The site on this bacterial PIN domain-containing protein mixes two kinds of chemistry. Leucine, isoleucine, methionine and tryptophan side chains lie beside acidic and amide groups, so a binder has to cover nonpolar surface without stranding the polar atoms around it.

Target sequence: MKILVDTNVILDVLCNRPEFVEASSKVWKYCEVDQIEGYISALSVPNIVYILRKELTPQKTEQLIQQITMIFKVVDLKSTDLKAAAEMFSSDYEDALQMCQASRIKADYIVTRNIRDFKDSKVPALKPSELLERI

Starting binder, a 72-residue minibinder: LKKTIRRTRKVIASLKLILIIHGGESGSGSGSFANVPKDPKERKYFLYNVRMEIEQLEELLKKLEEEFAEEQ

This is the structural model for those sequences.
């Protein structure tokens, strides 16, 4: 099973967000133990660094990137993704980019808390709890 | 053997992320990864146990990598 994990699901775990961390951590664990092939968009990486910026020195940032890319494969952003996402005319261009990336890598699911934002995706979007029901 | 090595590396990576985000001396206490305790003594003991687990897993990983190399 191959999944694209939305940035917020990663942050649920790293920031231990109380409402969401339980289900998101279980999804994280399946990726960690190679039962699910977990991907993140290359755009997620600078977003994670920015959100955690008060906790990070440049040295800690290098360590963070090293460890998170050990767990998750990174989907490169290609110019074809930029053009295809723009042609979706989505109100959220970043989500459209992730939809295009998920389609290009032939992911089985996009895992996100905001499934409404991914309604136009060819790759089905699931909440973390919904993914866990399908394992 | 190769799958076990990859899994072990990933488990170690997740534990190291706890130390990177929550191992700071300031204890800035923004969101908690893996329910890191807020009490200073409990937090120190928890982080010590995370470090010990990393050391044990790195020792295991080294043995697994040696076994894999011998099979090549």
């Amino acid at each position: 099973m191959k999944i694209l994990v939305d940035t917020n699901v990663i942050l649920d775990v790293l920031c231990n967000r109380p409402e969401f961390v339980e289900a998101s951590s279980k999804v994280w664990k399946y990726c960690e133990v190679d039962q699910i092939e977990g991907y993140i968009s290359a755009l997620s990486v600078p977003n994670i660094v920015y959100i955690l910026r008060k906790e990070l020195t440049p040295q800690k940032t290098e360590q963070l990137i090293q460890q998170i890319t050990m767990i998750f494969k990174v989907v490169d952003l290609k110019s074809t993704d930029l053009k295809a996402a723009a042609e979706m005319f989505s109100s959220d261009y970043e989500d459209a980019l992730q939809m295009c990336q998920a389609s290009r890598i032939k992911a089985d699911y996009i895992v996100t808390r905001n499934i409404r934002d991914f309604k136009d995706s060819k790759v089905p979007a699931l909440k973390p709890s919904e993914l866990l029901e399908r394992i | 053997l190769k799958k076990t090595i990859r899994r072990t590396r990933k488990v170690i990576a997740s534990l190291k992320l706890i130390l990177i985000i929550h191992g700071g001396e300031s204890g800035s206490g923004s969101g908690s990864f893996a329910n890191v305790p807020k009490d200073p003594k409990e937090r120190k003991y928890f982080l010590y146990n995370v470090r010990m687990e990393i050391e044990q897993l790195e020792e295991l990983l080294k043995k697994l990598e040696e076994e894999f190399a011998e099979e090549q």

The binder meets the site with its first helix and the following loop. Each variant is compared with the template, the best design so far. All structures and outcomes here are model predictions, untested by experiment.

## Variant 1

V11A/I21K/G31V/N35L, placed in the template, is predicted to shift binding unfavorably. No reliable pose emerges. Binder Ile21 had rested against target Leu14, so a charge on that nonpolar patch is one plausible cause among the four.

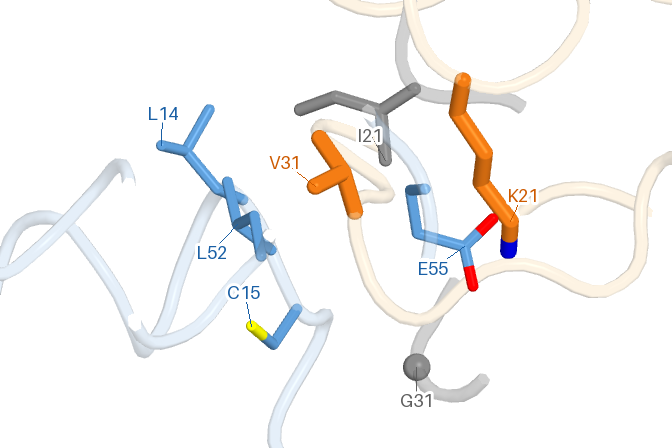
G31V and I21K, laid onto the earlier pose near target Leu14, Cys15, Leu52 and Glu55, with old side chains gray, new ones orange and target residues blue. Only one of the repeated predictions is pictured each time, with dashes for its possible hydrogen bonds; the description keeps to bonds found in a majority of the models.

## Variant 2

Once K10H/G31N is in the sequence, predicted affinity is lower. Binder His10 hydrogen-bonds to the target backbone at Glu32 and Met70, but gives up lysine's salt bridge to Asp34 and packing on Ile71, probably a poor trade. Binder position 31 stays marginal to the interface.

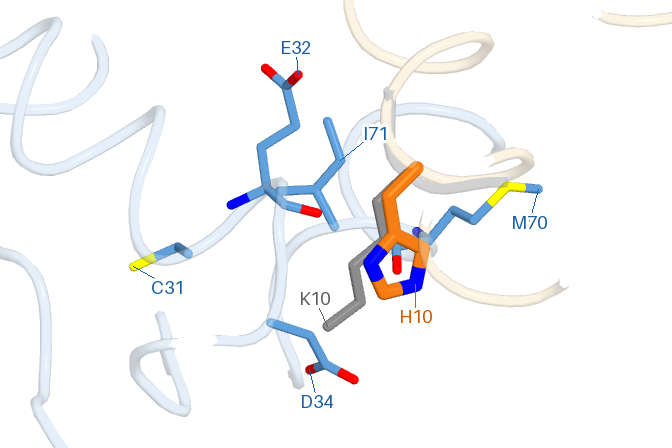
K10H with target Glu32, Asp34, Met70 and Ile71.

## Variant 3

In models of the complex, R6Q/L17F/H22Y/F33Y binds far less favorably than the template. Its placement is uncertain. Glutamine cannot keep binder Arg6's salt bridge to target Asp34, and phenylalanine may fit poorly where Leu17 sat against target Trp28, Leu64 and Gln67.

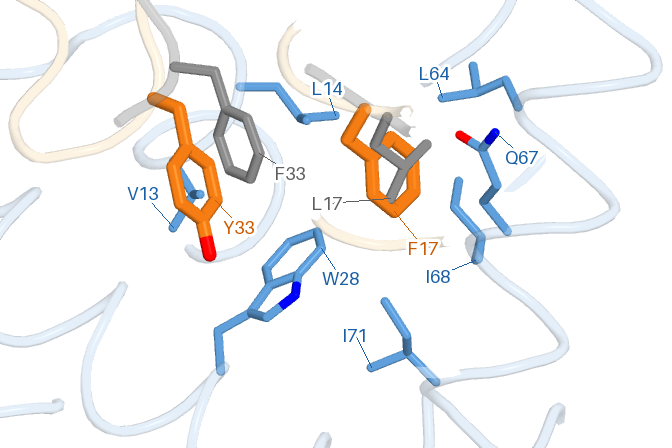
L17F and F33Y with target Val13, Leu14, Trp28 and Leu64.

## Variant 4

Bearing V11R/N35L, the binder is expected to bind more strongly. Its Arg11 packs on target Glu32 as valine did, though near the like charge of Lys29. The binder's Leu35 gives up asparagine's hydrogen bond to target Asn16, and its Ser32 also loses one there. These contacts do not explain the gain. Both substitutions enter the template.

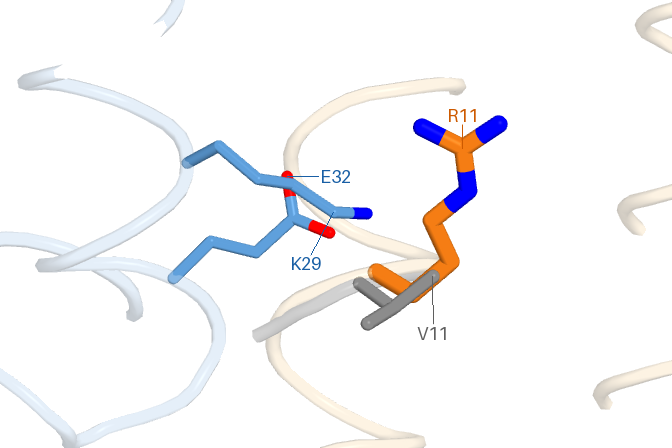
V11R with target Lys29 and Glu32.

## Variant 5

According to the prediction, S14Y/I20V/F33L/A34G binds far worse than the template. The model cannot settle on a pose. Binder Ser14 had hydrogen-bonded to target Trp28 and Glu32, where tyrosine may be too large, and valine shortens a side chain that reached target Lys60, Gln63 and Leu64.

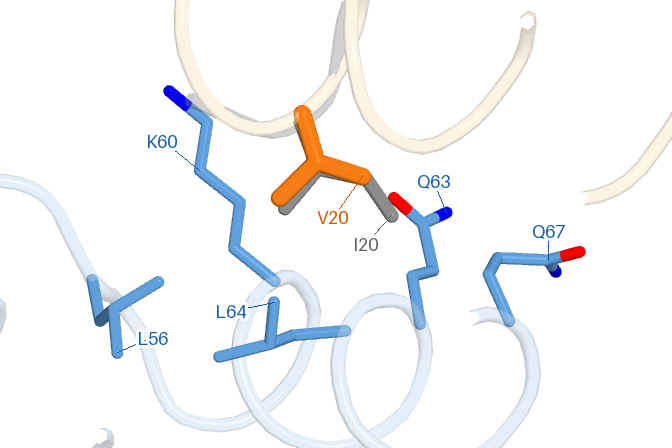
I20V with target Lys60, Gln63 and Leu64.

## Variant 6

S14N/L35I shifts predicted binding sharply for the worse. Again there is no dependable pose. Binder Leu35 only grazed target Asn16, so suspicion falls on position 14, where even polar asparagine may not reproduce serine's hydrogen-bond geometry.

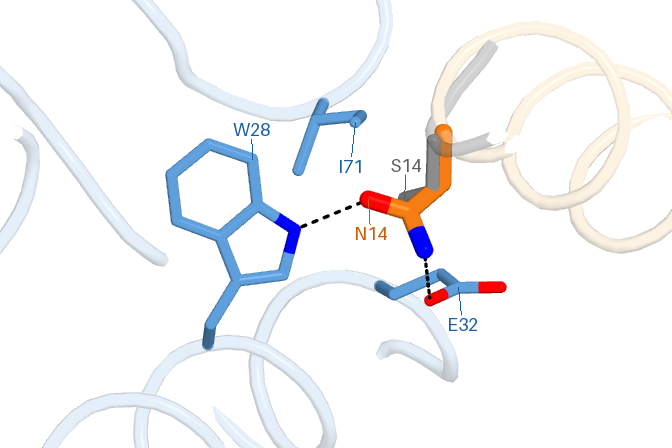
S14N with target Trp28, Glu32 and Ile71.

## Variant 7

With K10R/R11K/S30D/F33L in the sequence, computed affinity is about unchanged. Binder Arg10 keeps the salt bridge to target Asp34 and adds hydrogen bonds to the backbone of Cys31 and Met70, while Leu33 takes over phenylalanine's contact with target Cys15. Binder Lys11 hardly reaches target Glu32, and Asp30 loses a backbone hydrogen bond to target Glu55. Gains and losses may cancel; the template stays.

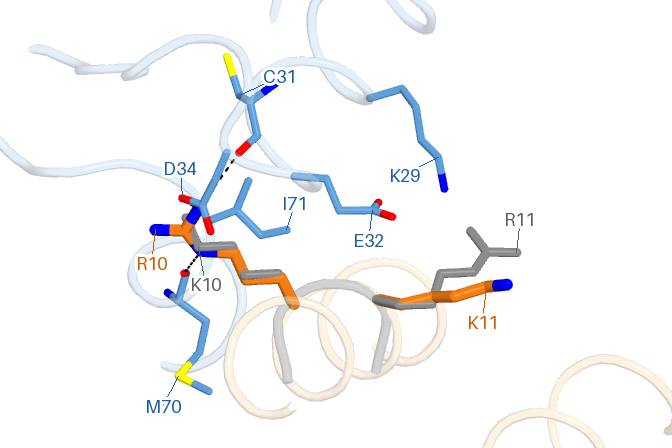
K10R and R11K with target Lys29, Cys31, Glu32, Asp34 and Met70.

## Variant 8

In the modelled complex, R7H/A13S binds less favorably. Yet it adds hydrogen bonds, from binder His7 to target Asp34 and the Val33 backbone, and from Ser13 to target Gln67. Serine loses alanine's packing on target Met70, and a hydroxyl may be costly beside that nonpolar surface.

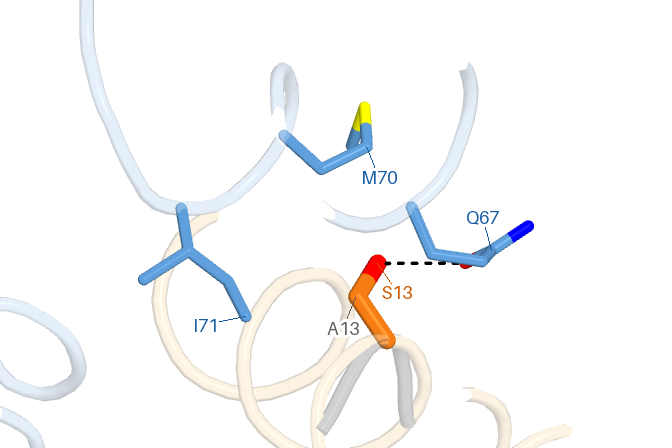
A13S with target Gln67, Met70 and Ile71.

## Variant 9

Bearing L17T/I21S, the binder is predicted to bind much less strongly. It finds no clear position on the target. Its Leu17 had covered target Leu14, Trp28, Leu64 and Gln67, and its Ile21 target Leu14 and Leu52. Smaller, polar replacements probably leave this hydrophobic center unfilled.

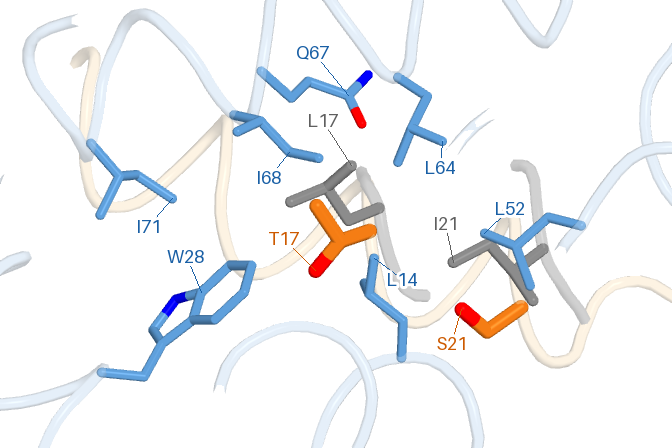
L17T and I21S with target Leu14, Trp28, Leu52 and Leu64.

## Variant 10

The prediction has R11K/L17N binding far worse than the template. The pose is unresolved. R11K was tolerated within variant 7, which points toward binder Asn17: roughly leucine's size, but with an amide ill suited to nonpolar surroundings.

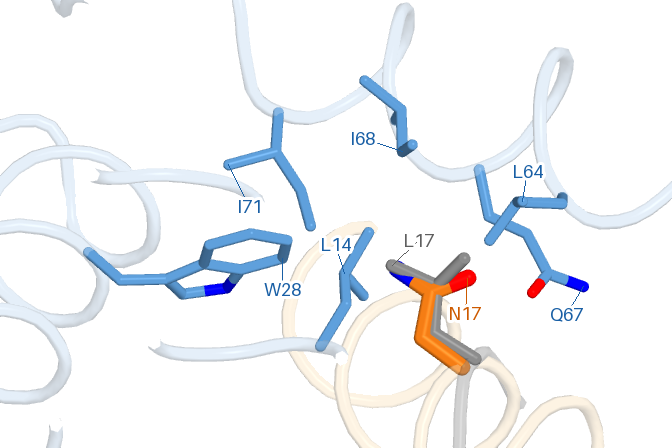
L17N with target Leu14, Trp28, Leu64 and Gln67.

## Variant 11

Placed in the template, R7K/L17M/S30A/L35A moves computed binding unfavorably. Binder Met17 remains seated, reaching target Ile68 and Ile71 but leaving Leu14. On the binder, Lys7 loosens from target Val33 and Ala30 loses the backbone hydrogen bond to target Glu55, although Arg11 gains a salt bridge to target Glu32. No single loss can be blamed.

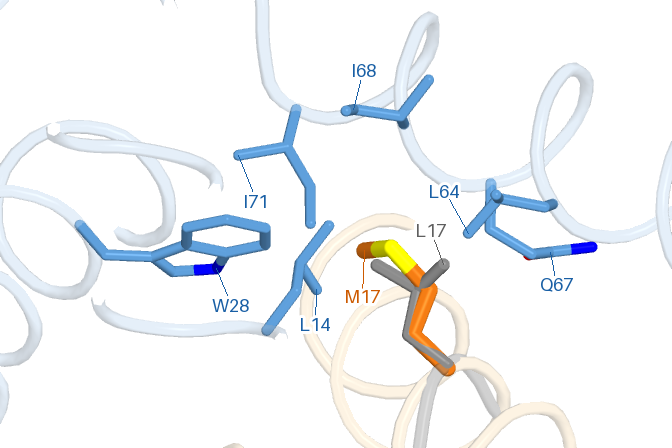
L17M with target Leu14, Trp28, Leu64, Ile68 and Ile71.

## Variant 12

Once F33G/A34S is in the sequence, affinity is expected to be higher. Phenylalanine's packing on target Cys15 disappears, but the binder backbone at Ser32 and Gly33 now pairs with that of target Asn16. Glycine's flexibility may allow this closer approach, while Ser34 makes only glancing contact. Binder Leu35 gains packing on target Val13 and Arg11 bridges to target Glu32, though Ile21 leaves target Leu14. This becomes the template.

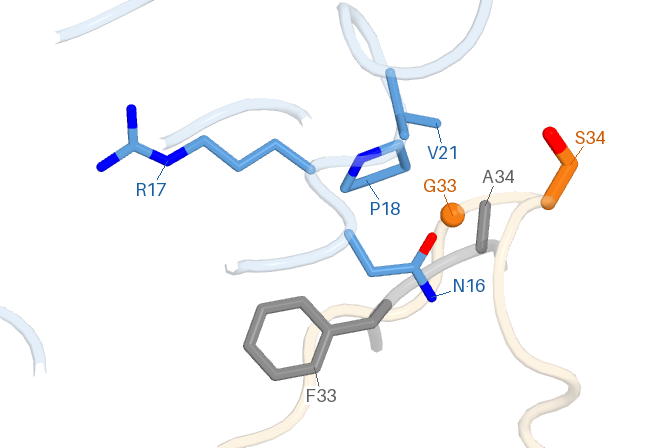
F33G and A34S, with the old binder laid onto the new pose, near target Asn16, Pro18 and Val21.

## Variant 13

In models, K10Y/R11F/I21L/L35N binds far less favorably than the template. No convincing complex forms. Aromatic rings replace the binder cations paired with target Asp34 and Glu32, and Leu35, which packed on target Val13 and Val21, turns polar. Losing both salt bridges is a likely contributor.

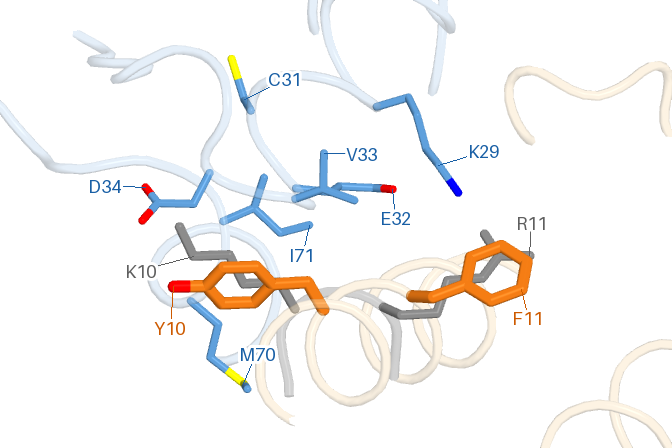
K10Y and R11F with target Lys29, Glu32, Asp34 and Met70.

## Variant 14

Bearing K2E/H22Y/G27S/G29M, the binder is predicted to bind more strongly. Its Met29 packs on target Cys15, Leu52 and Glu55, where glycine offered almost nothing. Its Ser27 and the Ser28 backbone gain hydrogen bonds to Glu55, and Ile21 regains target Leu14. Binder Tyr22 keeps histidine's hydrogen bond to the Leu14 backbone, and Glu2 makes no lasting contact. A better-anchored loop is the probable explanation, and all four substitutions are carried forward.

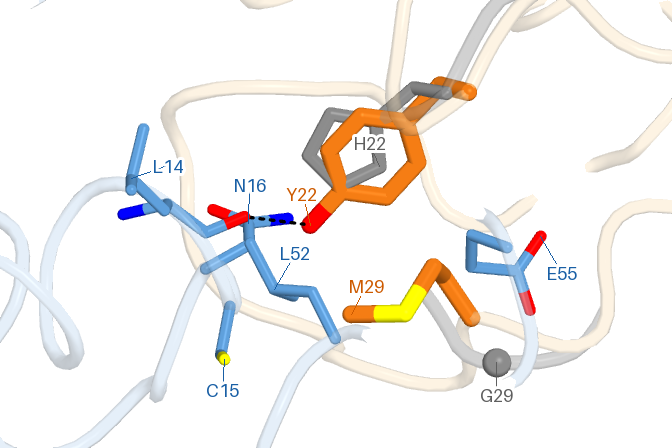
H22Y and G29M with target Leu14, Cys15, Leu52 and Glu55.

## Variant 15

According to the prediction, I20V/S27N binds worse than the template. Binder Val20 touches target Lys60 and Gln63 but no longer Leu64. In the binder loop, Asn27 loses the hydrogen bond to target Glu55 and Met29 slips off target Cys15. Either substitution could account for the decline.

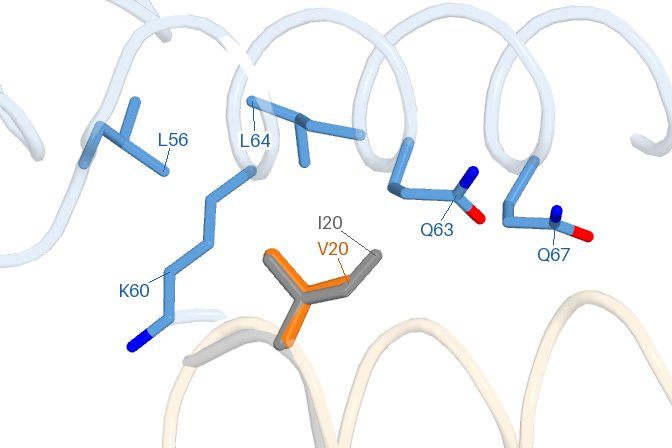
I20V with target Lys60, Gln63 and Leu64.

## Variant 16

R7Y/S14H shifts modelled binding strongly in the unfavorable direction. Binder His14 still hydrogen-bonds to target Glu32 but only packs on Trp28, and Arg11 loses its packing on Glu32. Binder Tyr7 adds a hydrogen bond to the target's Val33 backbone. Every larger residue tried at position 14 accompanies a steep drop, suggesting a space sized for serine.

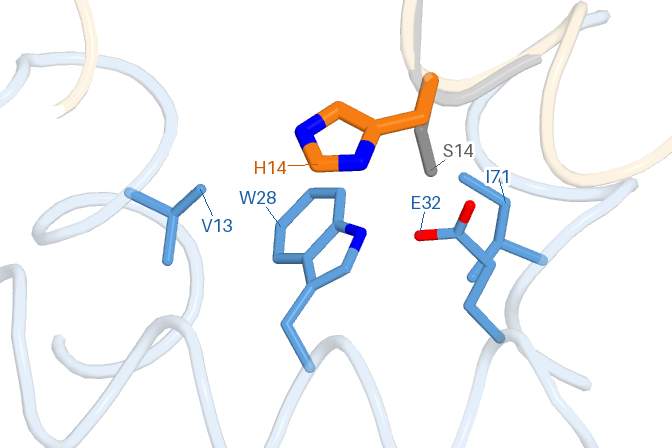
S14H with target Trp28, Glu32 and Ile71.

## Variant 17

With R6H/A13Y in the sequence, predicted affinity is much lower. Binder His6 loses the salt bridge to target Asp34, and Tyr13 touches target Gln67 and Met70 but not Ile71. Binder Lys10 also loses packing on Asp34, and Leu17 on target Leu14, as though the ring props the helix away.

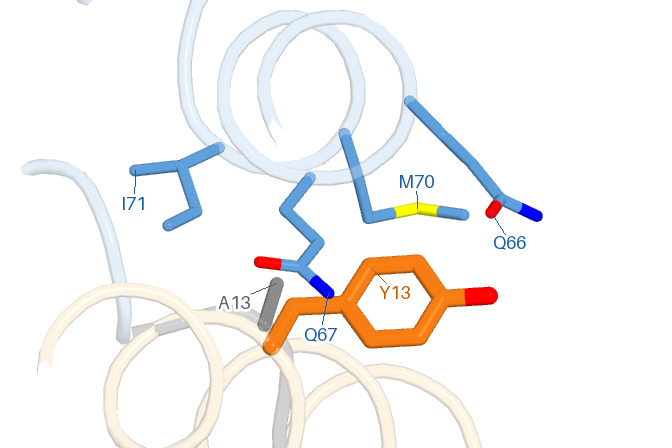
A13Y with target Gln67, Met70 and Ile71.

## What the target wants

The best design is variant 14, which carries K2E/V11R/H22Y/G27S/G29M/F33G/A34S/N35L. It is predicted to bind far better than the starting design, with a confidently modelled interface.

Final sequence: LEKTIRRTRKRIASLKLILIIYGGESSSMSGSGSLVPKDPKERKYFLYNVRMEIEQLEELLKKLEEEFAEEQ

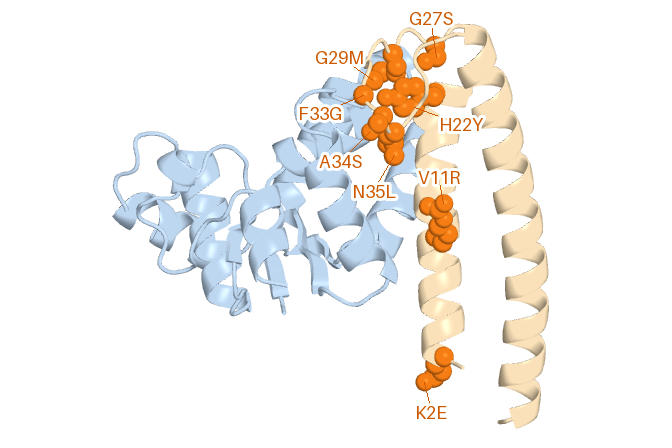
The final complex, with the target pale blue, the binder pale orange and side chains that differ from the start as orange spheres.

Because substitutions come in groups, individual preferences are inferences. On the binder helix, the predictions favor long cations at 6, 10 and 11, facing target Asp34 and Glu32. They favor alanine at 13 against target Met70 and Ile71, and serine at 14 to hydrogen-bond with target Trp28 and Glu32. Binder Leu17, Ile20 and Ile21 supply aliphatic cover for target Leu14, Trp28, Leu52 and Leu64.

In the binder loop, they favor serines at 27 and 28 for target Glu55, methionine at 29 over target Cys15 and Leu52, a flexible backbone around Gly33 to pair with target Asn16, and leucine at 35 against target Val13 and Val21.

They disfavor bulk at binder positions 13 and 14, polar side chains at 17 and 21, shortening at 20, and trading salt bridges or nonpolar packing for extra hydrogen bonds.